A nanobody against antibiotic biosynthesis monooxygenase

The binder, a nanobody, covers a stretch of helical surface and the neighbouring strand on an antibiotic biosynthesis monooxygenase from Pseudomonadota. All structures and effects described here come from computation, and none from experiment.

Target sequence: MTHLIAIAATARAKANRSEELGAAFMALVAPSRAEPGSIVYELHRSTQDADLWMVYEVWASQEAFDAHLATAHLQAFLGRAPELVEGDIDIQPFVPLTRAP

Starting nanobody: EVQLAESGGGLVEPGGSLRLSCAASGRDSSIYIMGWGRQAPGKQRELVATISRDGRTIYVDSVKGRFTISRDNAKNTVYLQMNSLKPEDTAVYYCNAIATGYDRSLKFSWGQGTQVTVSS

Co-folded model of the target and the binder:
């Protein structure tokens, strides 16, 4: 029995790069939602810190999330991250407790 | 925290070959994805190849058939065999990894880069 995987992926933009980081994130949304096993893929911007961005994701399985990390569209985004993102992109996994499989 | 150390770059003639290595070290961690990106002068960094823990590989079209990615899970090392090199392959090549960090979150990291120059 596979379990759903929820992901909170958080990134902080470098100085003066927040709009560009947001556009780069926005470009991921449609291709990511089209992947097999994508259940939720939603981009967010912090109301308290305009440089802080978060993607909330739900994947049908660990395998689906692993495949997402290897896609061309995510890899293209990750190639731009050193110019747009301050520090690391934080990726925290969760088990959804209230969402049915 | 995972530390990534690239090696194997250099100057090579068109048509030649190079083999890049990237060793991951640091705290105890589980490495899910390893890969290579590159950045030529004046261009955005692009991903070149990735390899998952179970050996699944992806290549950007411009290197398919010429480059081969592999990994040695026991040594936490990823390799990029680059054959039939062309001047347009000239770039700084960066290793990357997705691994668990100290706080049990997944972290994406880049190495410091190694220069590859293809020139006659």
């Amino acid at each position: 029995m596979t379990h759903l995987i929820a992901i909170a992926a958080t990134a902080r933009a470098k100085a003066n790069r927040s709009e560009e980081l947001g556009a780069a994130f926005m470009a991921l949304v449609a291709p990511s939602r089209a992947e097999p096993g994508s259940i939720v893929y939603e981009l967010h911007r912090s109301t308290q810190d305009a440089d802080l961005w978060m993607v909330y994701e739900v994947w049908a399985s660990q395998e689906a999330f692993d495949a997402h990390l290897a896609t061309a569209h995510l890899q293209a985004f990750l190639g731009r991250a050193p110019e747009l993102v301050e520090g690391d992109i934080d990726i925290q996994p969760f088990v959804p407790l209230t969402r049915a499989p | 925290e995972v530390q990534l150390a690239e090696s194997g770059g250099g100057l090579v003639e068109p048509g030649g070959s190079l083999r890049l290595s990237c060793a991951a070290s640091g705290r105890d961690s589980s490495i899910y994805i390893m890969g290579w990106g590159r950045q030529a002068p004046g261009k955005q960094r692009e991903l070149v190849a990735t390899i998952s823990r179970d050996g699944r590989t992806i290549y950007v079209d411009s290197v398919k058939g010429r480059f081969t990615i592999s990994r040695d899970n026991a040594k936490n090392t990823v390799y990029l065999q680059m054959n039939s090199l062309k001047p347009e392959d000239t770039a700084v090549y960066y290793c990357n990894a997705i691994a668990t960090g100290y706080d049990r979150s997944l972290k994406f990291s880049w190495g410091q880069g190694t220069q590859v120059t293809v020139s006659s």

Residues are numbered sequentially along each chain, without an antibody numbering scheme. Mutations are always in the binder. Each mutant is made from the best design so far, the incumbent, and compared with it.

1. What does Ile33Tyr + Thr50Ile do, given that Ile33 in CDR1 rests on the target's Leu69 and Thr50 in CDR2 on its Gln75? Prediction: The pair comes out ahead and becomes the incumbent. Tyr33 keeps Leu69 and hydrogen-bonds to target Asp66, while Ile50 settles against Ala70. Either the polar bond or the added nonpolar surface could be responsible.

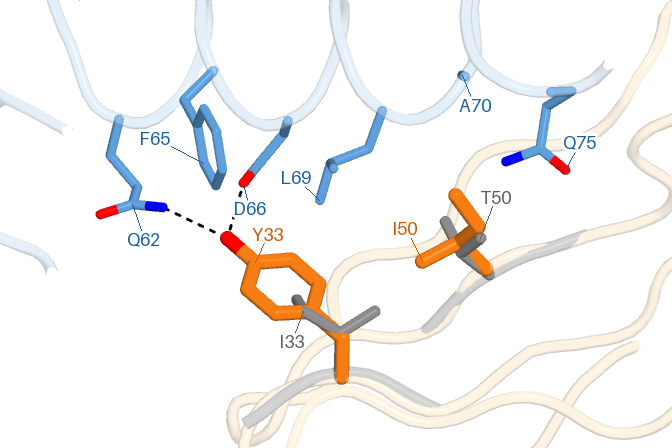
Ile33Tyr + Thr50Ile near target Asp66, Leu69, Ala70 and Gln75, with old side chains gray, new ones orange and target residues blue. Here and below, any dashes link polar atoms that lie close in one sampled model; the text goes by what most predictions agree on, which may be fewer bonds.

2. How does Tyr33Gln + Leu106Met fare? Tyr33 touches target Asp66 and Leu69, while Leu106 in CDR3 lies on target Ile91 and Pro93, pairing backbones with Ile91. Prediction: The modelled interface improves, and both mutations are kept. Met106 preserves leucine's contacts and Gln33 retains only Leu69, but the binder's Tyr32 now hydrogen-bonds to target Gln62 and Asp66 and leans on Phe65. A slimmer neighbour may make room for it, though neither mutation is tested alone.

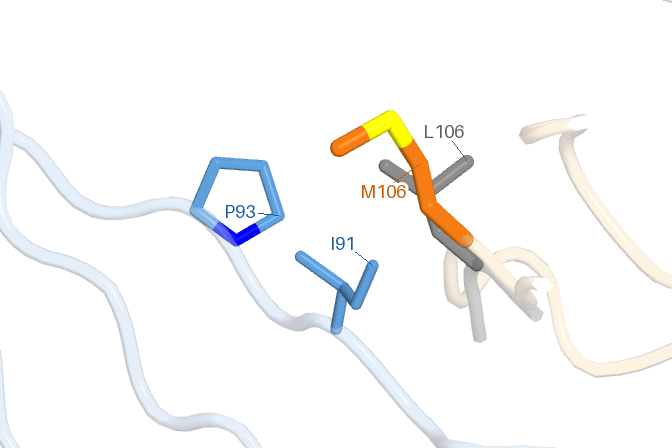
Leu106Met beside target Ile91 and Pro93.

3. Does Lys107Arg matter, where the CDR3 lysine touches target Asp88 and forms a salt bridge with Asp90? Prediction: Binding is expected to stay about the same, so Lys107 remains. Arginine keeps the Asp88 contact without the bridge, suggesting that this ion pair is dispensable while a positive charge stays nearby.

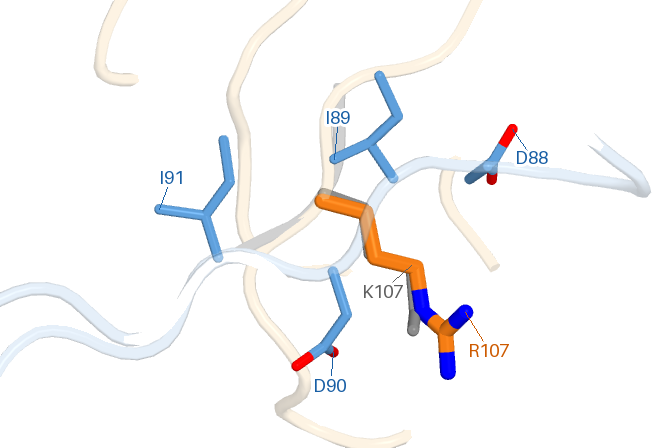
Lys107Arg near target Asp88 and Asp90.

4. What follows from Tyr32Arg + Arg56Leu? Tyr32 engages target Gln62, Phe65, Asp66 and Leu69, and Arg56 in CDR2 only grazes Glu63. Prediction: The mutant falls far behind. Arg32 makes only a salt bridge to Asp66, Leu56 finds no steady partner, and Gln33 leaves Leu69. An ion pair may be a poor trade for the ring's packing, but Arg56Leu could share the blame.

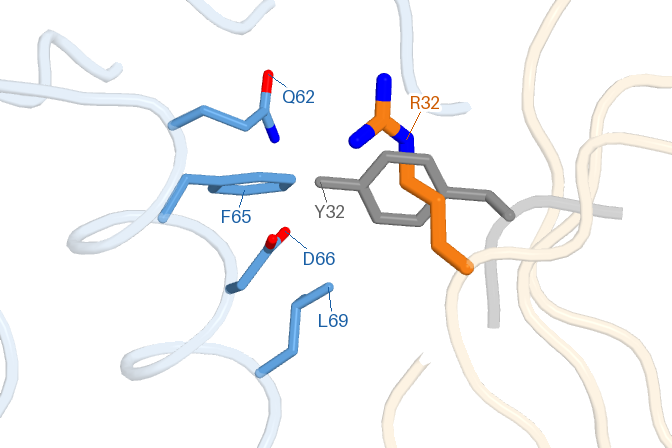
Tyr32Arg facing target Gln62, Phe65, Asp66 and Leu69.

5. What is the effect of Ile50Gly, at a side chain now resting on target Ala70 and Gln75? Prediction: It is expected to hurt badly. Glycine has no lasting contact, and Tyr32 loses target Phe65. Removing the side chain probably leaves a gap against the helix.

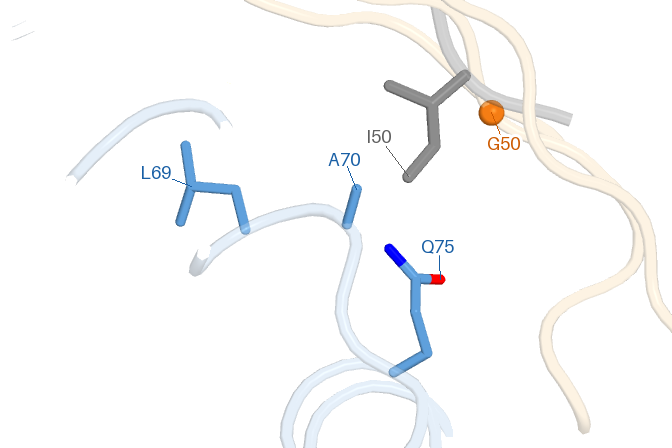
Ile50Gly near target Leu69, Ala70 and Gln75.

6. How does CDR3 respond to Ser105Arg + Phe108Arg? Ser105 brushes target Asp90 and Gln92, while Phe108 sits on Leu78 and Ile89 and pairs backbones with Ile89. Prediction: The mutant underperforms severely in silico, and no reliable bound arrangement emerges. Placing a charge in phenylalanine's greasy site is a plausible cause, although the two arginines cannot be judged separately.

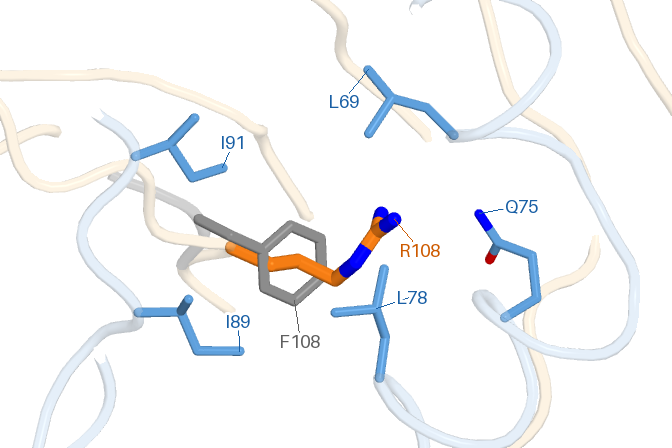
Phe108Arg, laid onto the earlier design's pose, near target Leu78, Ile89 and Ile91.

7. What about Ser105His, where serine scarcely reaches target Asp90 and Gln92? Prediction: It is predicted to boost binding and joins the incumbent. His105 lies against both residues and hydrogen-bonds to each. Its polar ring seems to span a distance too long for serine.

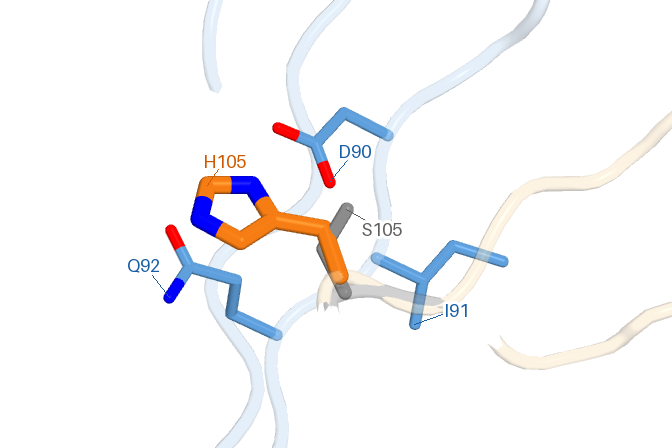
Ser105His beside target Asp90 and Gln92.

8. What happens with Ile50Thr, which restores the starting residue where isoleucine meets target Ala70 and Gln75? Prediction: The modelled interface deteriorates sharply. Threonine holds no steady contact, and Tyr32 slips off target Leu69. Threonine branches like isoleucine but is shorter and more polar, so nonpolar reach appears to matter.

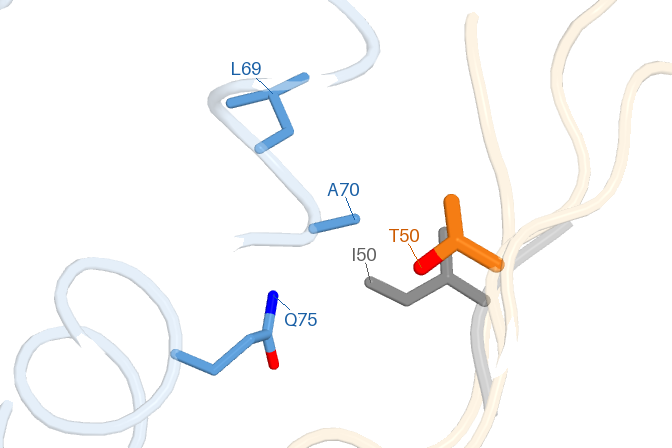
Ile50Thr near target Leu69, Ala70 and Gln75.

9. What does Tyr32Ser do, given tyrosine's hydrogen bonds to target Gln62 and Asp66 and its packing against Phe65 and Leu69? Prediction: It comes out behind. Serine keeps none of these contacts, and Ile50 loses target Gln75. A hydroxyl alone seems insufficient without the ring that carries it to the helix.

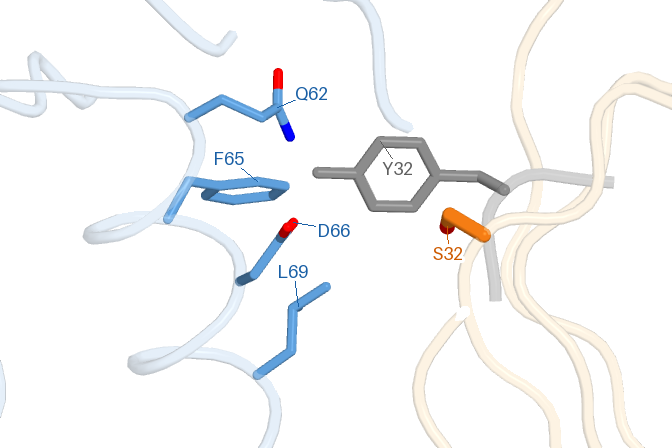
Tyr32Ser facing target Gln62, Phe65, Asp66 and Leu69.

10. How does Ile50Leu compare, exchanging the residue on target Ala70 and Gln75 for its isomer? Prediction: It outperforms the incumbent in silico and replaces it. Leu50 touches only Ala70, so the contacts do not explain the gain. Its different branching may simply fit better.

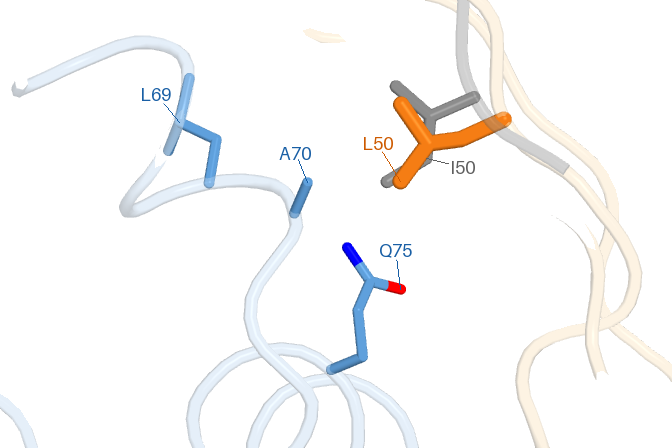
Ile50Leu near target Leu69, Ala70 and Gln75.

11. What comes of Phe108Tyr, which adds a hydroxyl to the ring lying on target Leu78 and Ile89? Prediction: It is expected to hurt. Tyr108 keeps those contacts, but the binder's framework Trp110 trades its hydrogen bond to the Leu78 backbone for contact with Ala81 and Val85. Binder Gln44 also leaves target Arg80. The hydroxyl may crowd the site and displace its neighbours.

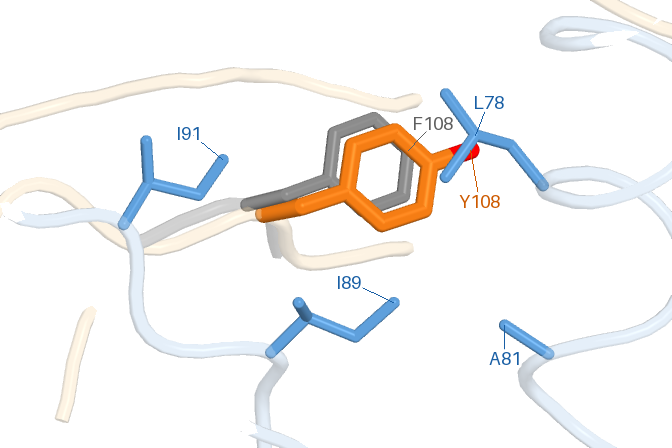
Phe108Tyr among target Leu78, Ala81, Ile89 and Ile91.

12. And Arg56Phe + Phe108Tyr, with Arg56 now just skimming target Asp66 and Phe108 on Leu78 and Ile89? Prediction: The pair is predicted to diminish binding greatly. Phe56 finds no stable contact, Trp110 again loses its hydrogen bond, and Tyr32 leaves target Phe65. The drop exceeds that of Phe108Tyr alone, so Arg56Phe likely adds harm, perhaps by removing a positive charge near an acidic surface.

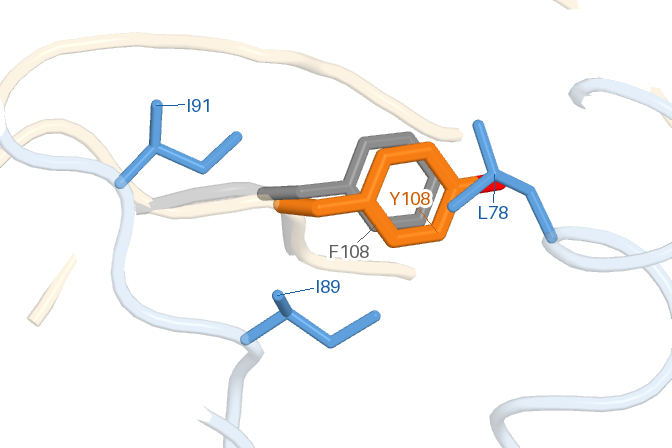
Phe108Tyr near target Leu78, Ile89 and Ile91.

13. Does Met106Tyr change anything, where methionine covers target Ile91 and Pro93? Prediction: The two designs come out about level, and Met106 stays. Tyrosine keeps the packing and the backbone bond to Ile91, so the site seems to accept varied large side chains. Elsewhere, binder Arg53 meets target Asp66, but binder Asp54 also approaches that like charge.

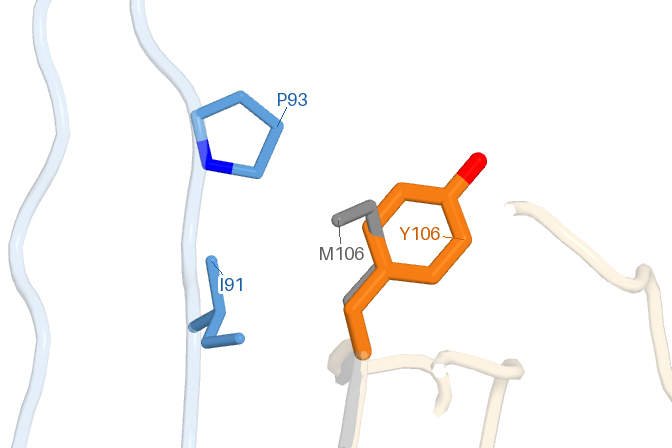
Met106Tyr beside target Ile91 and Pro93.

14. Where does Tyr32Gln + Leu50Phe lead? Tyr32 spans target Gln62, Phe65, Asp66 and Leu69, and Leu50 touches Ala70. Prediction: The mutant underperforms by a wide margin in silico. Neither new residue makes steady contact, and Gln44 loses target Arg80. Glutamine lacks the ring and phenylalanine may be too bulky, but their shares of the loss are unknown.

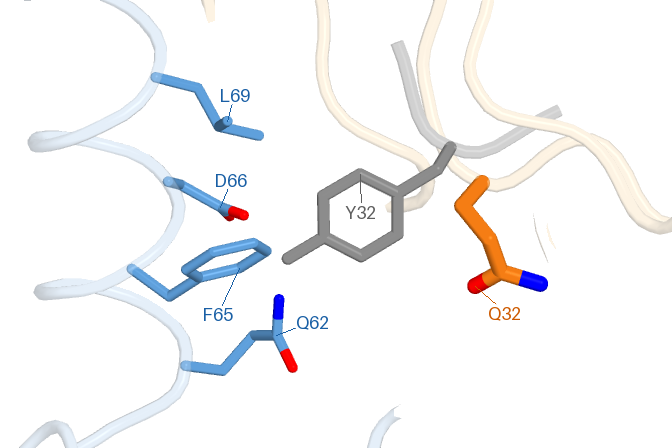
Tyr32Gln facing target Gln62, Phe65, Asp66 and Leu69.

15. What does Gln33Ser do, where glutamine leans on target Leu69? Prediction: The modelled interface deteriorates. Serine loses that contact, and binder Asp54 moves close to target Asp66, where the charges may repel. Isoleucine, tyrosine and glutamine all reach Leu69, so serine is probably too short.

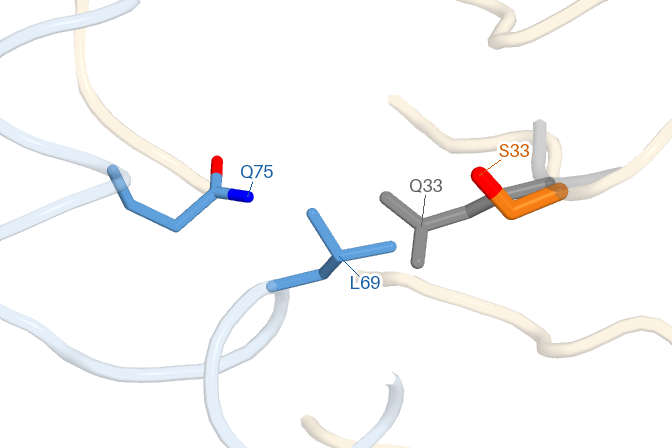
Gln33Ser near target Leu69 and Gln75.

16. How does Ile98Lys fare, at a CDR3 residue touching target Leu69 and Ile91? Prediction: It is expected to hurt greatly, and no dependable binding pose is found. Burying a charge between two hydrophobic side chains is the likely problem.

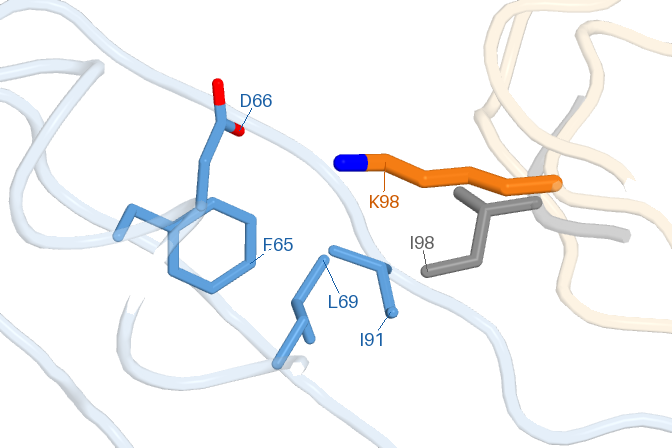
Ile98Lys near target Phe65, Asp66, Leu69 and Ile91.

The best design overall is mutant 10, which differs from the start by Ile33Gln + Thr50Leu + Ser105His + Leu106Met. It comes out far ahead of the starting nanobody in the prediction, and its interface is modelled with confidence.

Final nanobody: EVQLAESGGGLVEPGGSLRLSCAASGRDSSIYQMGWGRQAPGKQRELVALISRDGRTIYVDSVKGRFTISRDNAKNTVYLQMNSLKPEDTAVYYCNAIATGYDRHMKFSWGQGTQVTVSS

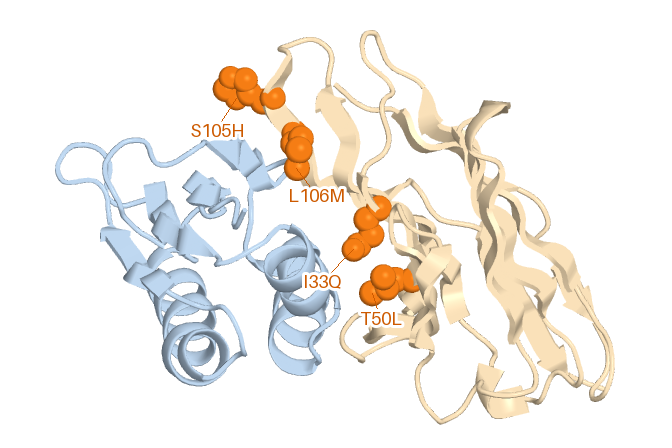
The whole final complex, with the target pale blue, the binder pale orange and side chains that differ from the start as orange spheres.

What does this target want from a binder? Along the helices, the predictions favor tyrosine at binder position 32, where it can both pack and hydrogen-bond, and a side chain at 33 long enough to reach target Leu69. They favor a medium-sized aliphatic residue at 50, preferably leucine, against Ala70. Between helix and strand, they favor hydrophobic Ile98 and Phe108, with Trp110 bonded to the target's Leu78 backbone.

Along the strand, the favored CDR3 pairs its backbone with target Ile89 and Ile91 and offers histidine at 105 to Asp90 and Gln92. Methionine or tyrosine serves at 106, and lysine or arginine at 107. The predictions argue against small residues at 32, 33 and 50, a charge at 98 and a hydroxyl on the ring at 108. With less certainty, because these mutations come only in pairs, they also discourage a charge at 108 and a hydrophobic replacement for Arg56.